The target is a CBS domain-containing protein from Pseudomonadota, and the sequence used here may be only one domain of it. The site combines strands, helices and the loops between them, offering an antibody Fv both hydrophobic side chains and exposed backbone.

Target sequence: MNSHDKIRVRDVMANTFVVVDGLTTVHQGIRLAREHQVKALVVNKRHEDDEFGIVLMNDIAKKVLAKNRSPNRTNIYEIMTKPALCVSPDMNVKYCARLFERFGISRAPVIENGEVIGMVSYNNIVINAMARDDE

Starting Fv: VH: QVQLVQSGAEVKKPGASVKVSCKASGYTFTDHFLNWMRQAPGQGLEWMGWINPSSGGTTYADKFQGRVTFTLDTSISTAYMELSRLRSDDTAVYYCAREPNLYNEDGAEKWGQGTLVTVSS VL: DVVMTQSPLSLPVTLGQPASISCRSSQSLQLSDTNSLLHWYLQKPGQSPQLLIYLGSARAWGVPDRFSGSGSGTDFTLKISRVEAEDVGVYYCMQLLVEPPTFGQGTKLEIK

In silico complex, binder last:
Amino acid sequence: MNSHDKIRVRDVMANTFVVVDGLTTVHQGIRLAREHQVKALVVNKRHEDDEFGIVLMNDIAKKVLAKNRSPNRTNIYEIMTKPALCVSPDMNVKYCARLFERFGISRAPVIENGEVIGMVSYNNIVINAMARDDE
Amino acid sequence: QVQLVQSGAEVKKPGASVKVSCKASGYTFTDHFLNWMRQAPGQGLEWMGWINPSSGGTTYADKFQGRVTFTLDTSISTAYMELSRLRSDDTAVYYCAREPNLYNEDGAEKWGQGTLVTVSS
Amino acid sequence: DVVMTQSPLSLPVTLGQPASISCRSSQSLQLSDTNSLLHWYLQKPGQSPQLLIYLGSARAWGVPDRFSGSGSGTDFTLKISRVEAEDVGVYYCMQLLVEPPTFGQGTKLEIK
Repeated sequence: MNSHDKIRVRDVMANTFVVVDGLTTVHQGIRLAREHQVKALVVNKRHEDDEFGIVLMNDIAKKVLAKNRSPNRTNIYEIMTKPALCVSPDMNVKYCARLFERFGISRAPVIENGEVIGMVSYNNIVINAMARDDE
Repeated sequence: QVQLVQSGAEVKKPGASVKVSCKASGYTFTDHFLNWMRQAPGQGLEWMGWINPSSGGTTYADKFQGRVTFTLDTSISTAYMELSRLRSDDTAVYYCAREPNLYNEDGAEKWGQGTLVTVSS
Repeated sequence: DVVMTQSPLSLPVTLGQPASISCRSSQSLQLSDTNSLLHWYLQKPGQSPQLLIYLGSARAWGVPDRFSGSGSGTDFTLKISRVEAEDVGVYYCMQLLVEPPTFGQGTKLEIK
């Protein structure tokens, strides 16, 4: 599919995202996810040489609710995946989808110049890239 | 406990084929790609390709294209690697390895114990 | 294919001393500003390889904190702050950004 070879992550990514500190409680993380209508939280670096983390809403269900842990007494860093696999906004979307398949993930933070600028997911790629081609 | 158990060592003549098995346990077989690697005696590691057990999709390294085939029997959680038209420089230890899942703690990488294949004239 | 070049190829070390292994790739391994698709493995004598470091710098589960990975772009380093007897074996770097994934030649770490 030659037209998809030119579509980049920045062309399809969601510009709405939430970044939290690792000491944010799970309870507050849930509130932020609901308020901003996001399915994942990016966990900020603690210093320049650190890595970003990620928490999926699914992680909260599995690691907190199913384990009968208190969301008010559990911090985001305790359940996050770190490092989060992060992608460049210039990455080709077909390559991004293959990367997701290989590593068993469905979304990733988009990083430019050391800062989070978006989130990209399978849904973003399908809806925004495939729908554009049909026009 | 995640385990990958490979079939035993084999001795083959040049021109023959070999089929190495890799039986998985302790996880959902279709959730992880399987890689195949080899290591000639005293040499480094070489990637041969991977298979996606959920779809059956394969990628083979160019060096092995046309000689290697990866297959599955999902009913027994087992992957197979068949290498044909064997040459003496195919003598190596062959490994299967489970691709890690980066967002799942239970998705750590795991390698089989290795299968020595000796090709001698 | 991406060529991975390790140095040194043989690394004799005195117990308790630091060790450093270099890995250079023929092209950038950056996935993003923060991630490199570069892994480090240890193959102990008679064993299959085991993952030590993934994404350039993250320690795999159960790996002691005396192991650290650093670097970006084309230049990567594995450091052991204090070598122990159990660290003997062959260390490999591997890239998996560009198919096919490729390994370095290996660095054999030995105790003097």

All structures here are models, and every outcome is a prediction drawn from them rather than a measurement. Residues are numbered sequentially along each chain, not by an antibody scheme.

In the starting design, CDR-L1 lies along target L85 to S88, while CDR-H3 meets target R102 to I105. Each variant is made from, and compared with, the best design so far, called the working design.

The first variant is VH F33->P + VL L97->T. VH F33 rests against target E101 and R102, and VL L97 touches target Y95 while hydrogen bonding to it through its own backbone. The result is a predicted loss. Proline only grazes the ring's former partners, and threonine keeps the hydrogen bond but not the packing. New contacts elsewhere, including a salt bridge from VL E99 to target R98, apparently do not compensate.

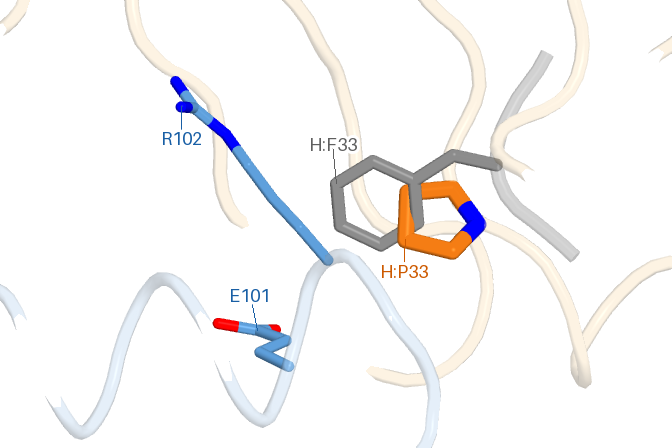
VH F33->P beside target E101 and R102, with the old side chain in gray, the new one in orange and target residues in blue. Only one of the repeated predictions is pictured each time, with dashes for its possible hydrogen bonds; the text counts only contacts that most of the models share.

VL L37->Y replaces a CDR-L1 leucine that sits against target F103. This variant ranks far worse. No reliable pose emerges, so its contacts are unknown, but the space beside F103 may be too tight for a longer, rigid ring.

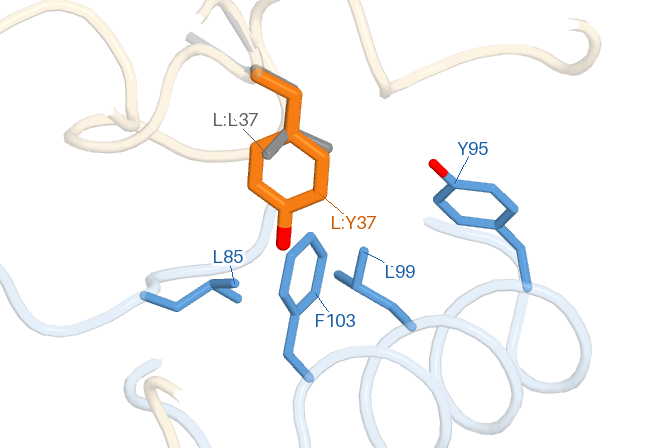
VL L37->Y laid onto the earlier design's pose, with target L85, Y95, L99 and F103.

VL L31->I + VL T34->P alters the same loop. VL L31 nestles among target L85, M91 and L99 and makes a backbone hydrogen bond with target S88, while VL T34 touches target F52. The pair is predicted to be very damaging, and the complex cannot be modeled with confidence. Both new residues restrict the backbone and could distort the loop, though their effects cannot be separated.

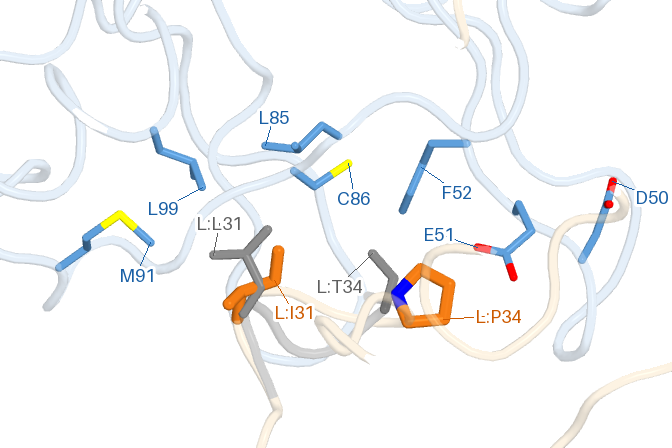
VL L31->I + VL T34->P laid onto the earlier design's pose, near target F52, L85, M91 and L99.

In VL L31->V + VL D33->V, that leucine changes along with an aspartate that hydrogen bonds to the backbone of target N113 and G114. The variant comes out far behind in the prediction, with its placement uncertain. Valine would have less reach at VL 31 and no side-chain hydrogen bond at VL 33, and either could matter.

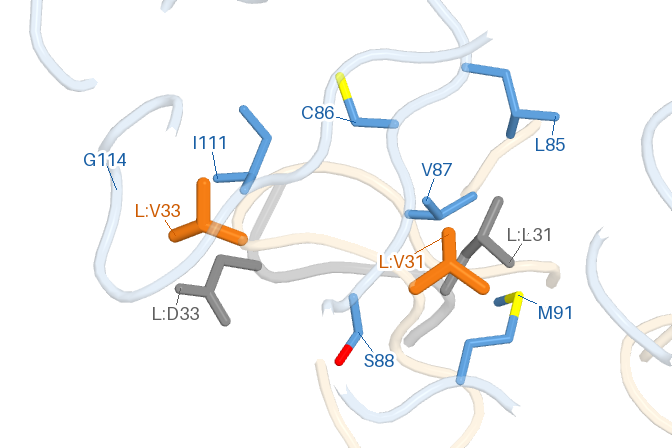
VL L31->V + VL D33->V with target L85 to S88, M91, I111 and G114.

VL T34->V + VL S57->K changes the threonine on target F52 and a CDR-L2 serine that hydrogen bonds to target E51. This brings a predicted gain, and both substitutions enter the working design. Valine retains F52 and adds target C86 and I111, while lysine lies against E51. Exchanging a hydroxyl for a methyl plausibly suits the hydrophobic patch, and a positive charge may suit the acidic loop around E51, but neither can be credited alone. The gain comes despite lost CDR-L3 packing against target Y95 and F103.

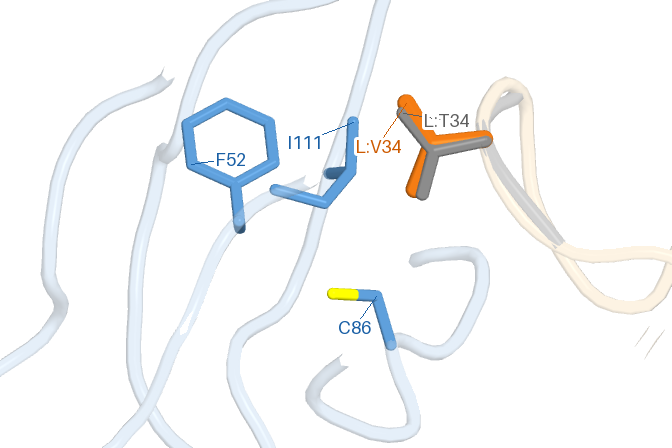
VL T34->V with target F52, C86 and I111.

VL L31->Y + VL Y54->N involves the leucine among target L85, M91 and L99 and a framework tyrosine resting on target P83. The variant is expected to be a much weaker binder. Without a dependable pose, one can only suggest that tyrosine crowds the leucine's niche or that asparagine leaves P83 uncovered.

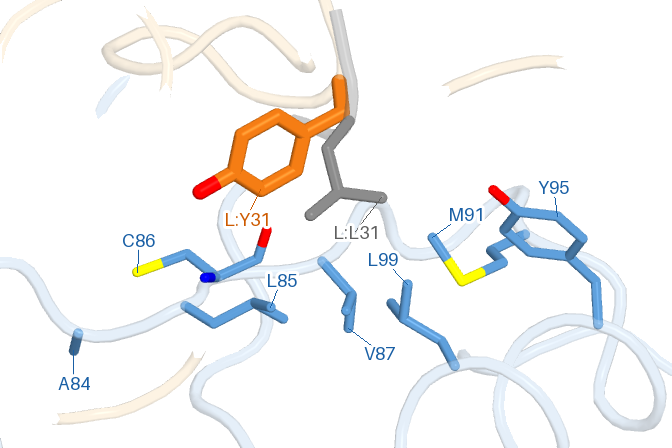
VL L31->Y laid onto the earlier design's pose, near target L85, M91, Y95 and L99.

VL N35->Q lengthens a side chain that touches target C86 and hydrogen bonds to its backbone. It ranks better and is carried forward. Glutamine bonds to the backbone of both target A84 and C86 and lies against target L85 as well as C86. The extra methylene probably lets the amide reach more of this exposed main chain. Elsewhere, VH Y103 gains contact with target A84 and VL L97 regains its packing on target Y95, while VL D33 loses its bond to target G114.

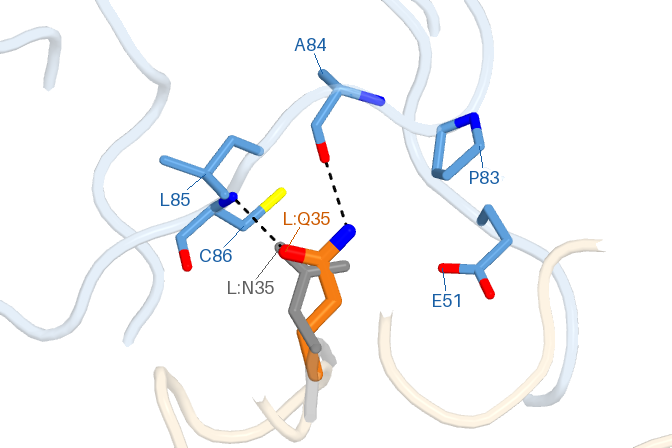
VL N35->Q with target E51 and P83 to C86.

VH F33->Y + VL S32->G changes the ring on target E101 and R102, together with a serine that touches target C86 and V87 and bonds to the C86 backbone. A large predicted loss follows, and the model settles on no trustworthy pose. Glycine removes the bonding hydroxyl and may loosen CDR-L1, although the tyrosine could also contribute.

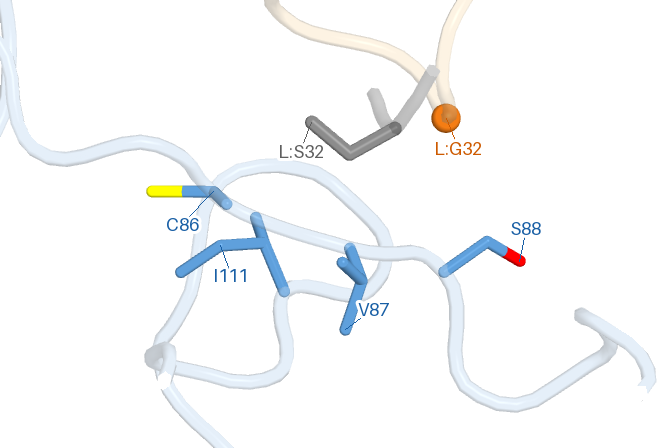
VL S32->G with target C86, V87, S88 and I111.

VH L102->I swaps isomers in CDR-H3, where leucine contacts target L85 and F103 and pairs its backbone with that of F103. The substitution is predicted to be strongly damaging. Isoleucine keeps L85 but loses both interactions with F103, and VH E99 also comes away from that ring. A new salt bridge from VL K57 to target E51 does not offset this. Branching next to the main chain probably keeps the loop from seating closely.

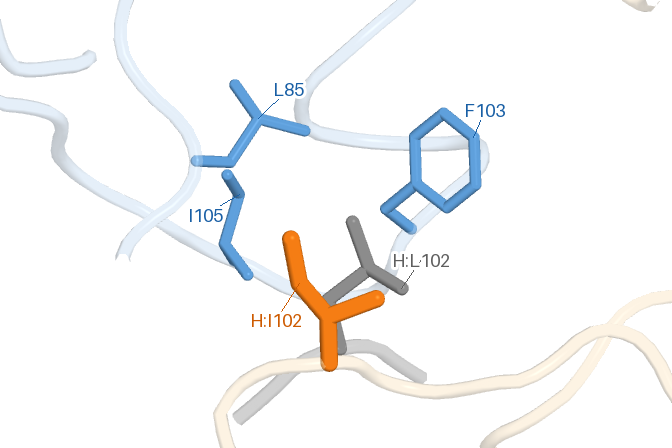
VH L102->I with target L85, F103 and I105.

VH N52->K + VL L37->W replaces a CDR-H2 asparagine bonded to target E101 and the leucine on target F103. The variant ranks far worse and cannot be placed reliably. Crowding at VL 37 would agree with the earlier tyrosine result, but the lysine's share is unknown.

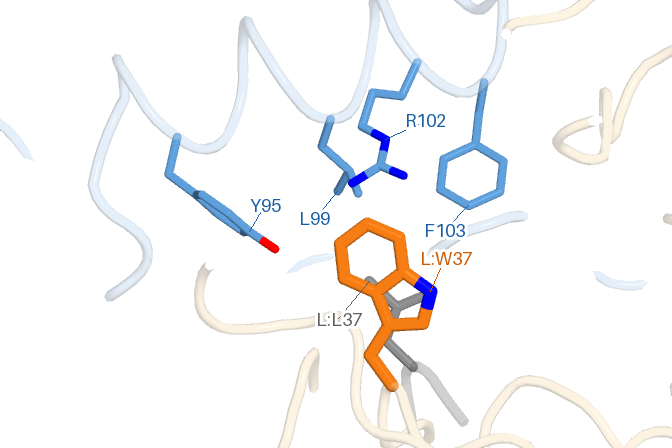
VL L37->W with target Y95, L99, R102 and F103.

VH N52->Y + VL D33->N + VL L37->D changes residues that meet target E101, the N113 backbone and F103, respectively. The prediction puts it far behind. The Fv adopts a different pose, in which the tyrosine touches target T25 and hydrogen bonds to target N75 and the L23 backbone. Neither new VL residue holds a lasting contact. A charge beside F103 may disfavor the original pose, though the three substitutions are not separated.

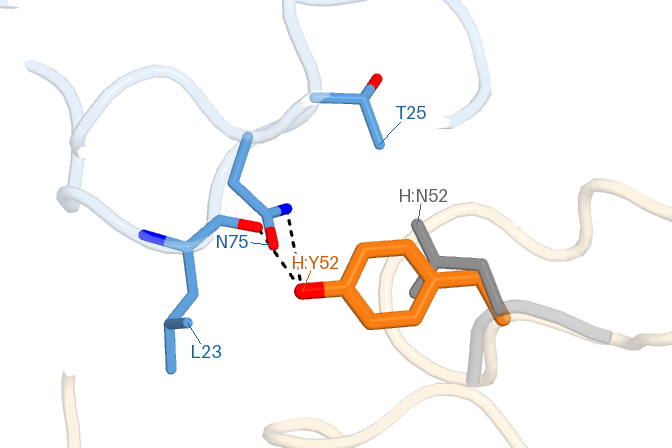
VH N52->Y with target L23, T25 and N75, the old binder laid onto the new pose.

VL D33->W changes only the aspartate bonded to the backbone of target N113. It is expected to be a much weaker binder. Tryptophan lies against target N113 and G114 but makes no hydrogen bond, which suggests that bulk is a poor substitute for a compact polar partner at this turn.

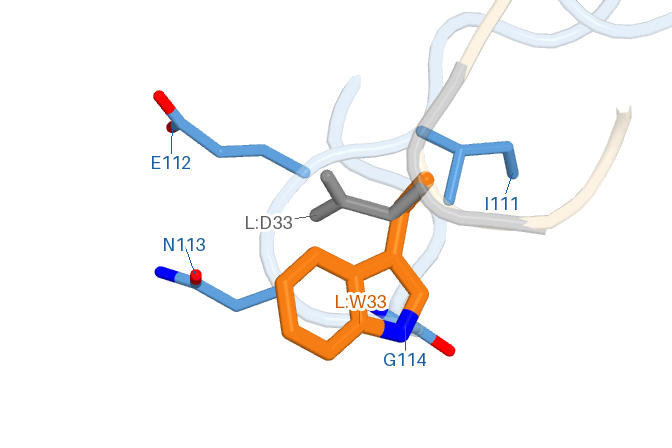
VL D33->W with target I111, E112, N113 and G114.

VH N104->D concerns a CDR-H3 residue with no persistent target contact. It is predicted to be tolerated, ranking about level, and the working design stays as it is. Aspartate likewise finds no partner. VH N101 loses its hydrogen bond and packing with target G104, hinting that these contribute little.

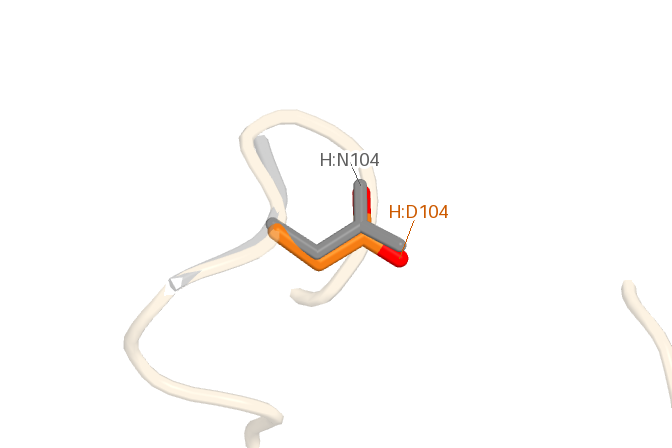
VH N104->D, with no target residue near enough to be drawn.

VH F33->R + VH Y103->N + VL S32->R spans three loops. VH F33 covers target E101 and R102, and VL S32 meets target C86 and V87. VH Y103 sits among target I54, T81, A84 and I105, bonding to the backbone of target L85 and R107. The predicted loss is large, and the pose is unresolved. Removing so well connected a tyrosine is a plausible cause, as is fitting arginine into the serine's small space.

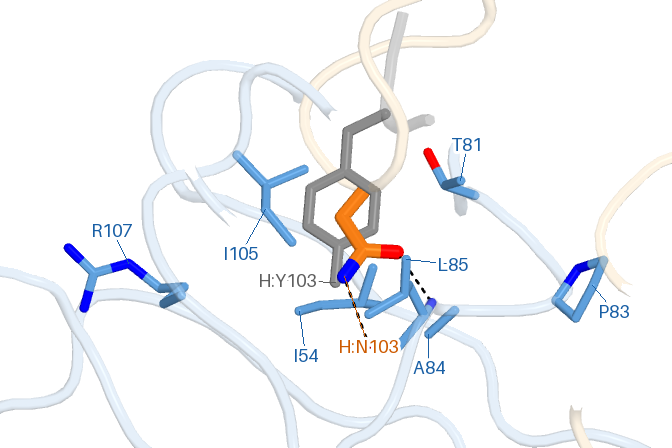
VH Y103->N with target I54, T81, P83, A84, L85, I105 and R107.

VH N101->L + VL D33->S + VL P101->F also spans three loops. The asparagine touches and bonds to target G104, the aspartate bonds to the target N113 backbone, and the CDR-L3 proline has no stable contact. This variant comes out ahead in the prediction and becomes the working design. Serine bonds to the backbone of both N113 and G114, and phenylalanine reaches target R102. Leucine only brushes target F103 and G104, and VL L97 loses its packing on target Y95. The serine and phenylalanine offer the likeliest explanations, but neither is tested alone.

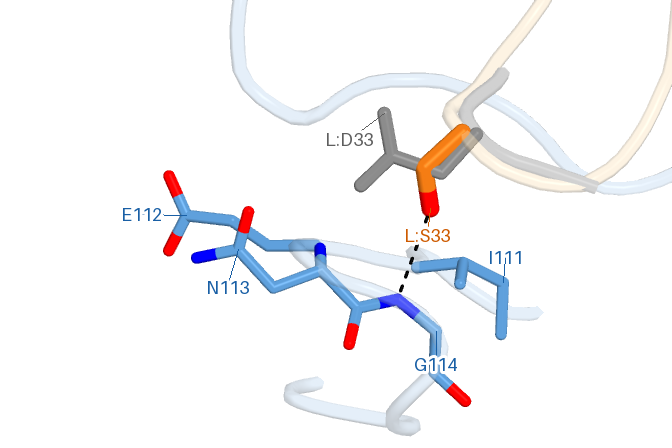
VL D33->S with target I111, E112, N113 and G114.

VL S32->T adds a methyl to the serine that touches target C86 and V87 and bonds to the C86 backbone. It ranks worse. Threonine keeps the packing but loses the hydrogen bond. Also gone are the bonds from VL L31 to target S88 and from VH Y103 to target R107, along with the contact of VL V34 with C86. The methyl seems to nudge a closely fitted loop out of register.

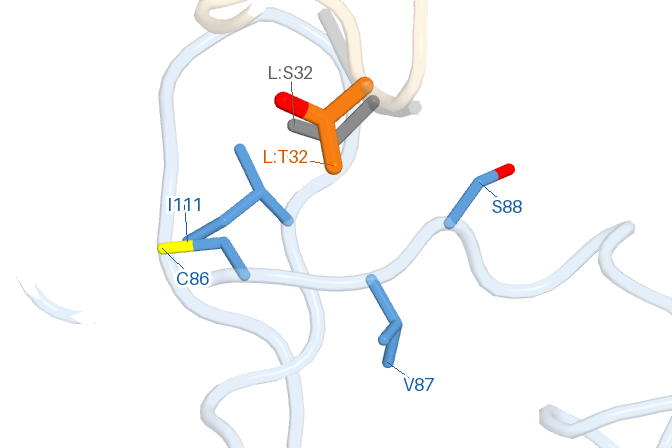
VL S32->T with target C86, V87, S88 and I111.

The best design overall carries VH N101->L + VL D33->S + VL T34->V + VL N35->Q + VL S57->K + VL P101->F. It is expected to be a much stronger binder than the starting Fv, and its interface is modeled with confidence.

Final sequence: VH: QVQLVQSGAEVKKPGASVKVSCKASGYTFTDHFLNWMRQAPGQGLEWMGWINPSSGGTTYADKFQGRVTFTLDTSISTAYMELSRLRSDDTAVYYCAREPLLYNEDGAEKWGQGTLVTVSS VL: DVVMTQSPLSLPVTLGQPASISCRSSQSLQLSSVQSLLHWYLQKPGQSPQLLIYLGKARAWGVPDRFSGSGSGTDFTLKISRVEAEDVGVYYCMQLLVEPFTFGQGTKLEIK

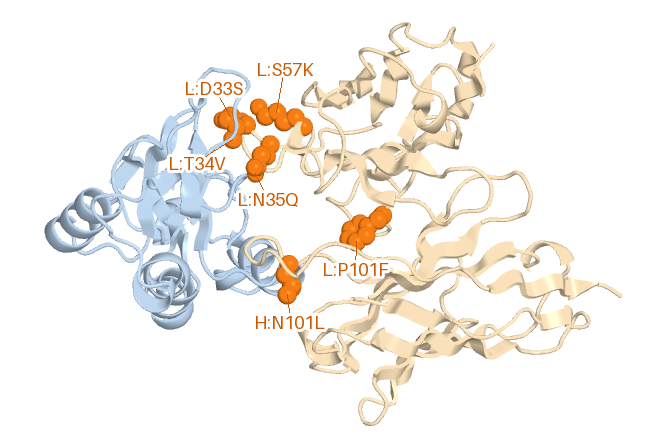
The whole final complex, with the target in pale blue, the binder in pale orange and side chains that differ from the start as orange spheres.

The predictions favor a binder that hydrogen bonds to this target's exposed backbone while covering the hydrophobic patches beside it. In CDR-L1, that means serine at VL 32 and glutamine at VL 35 along target A84 to C86, and a small polar residue such as serine at VL 33 for target N113 and G114. Aliphatic side chains complete the loop: leucine at VL 31 among target L85, M91 and L99, valine at VL 34 against target F52 and I111, and leucine at VL 37 on target F103. In CDR-H3, the favored designs keep VH L102 on target L85 and F103, and VH Y103 for both packing and backbone bonds.

Around this core, the best model surrounds target R102 with the rings of VH F33, VH W50 and VL F101 and the charge of VH E99. It also pairs VH E105 with target K63 and sets VL K57 beside the target's acidic loop. The choices at VL 33, 34, 57 and 101 are less certain, since each arrives with other substitutions.

The clearest things to avoid are bulky aromatics at VL 33 and VL 37, and branching next to the backbone at VL 32 and VH 102. Every variant that replaces VL L31 also falls far behind in the prediction, though always with a second substitution. Where the two main chains run close together, even a conservative change can bring a predicted loss.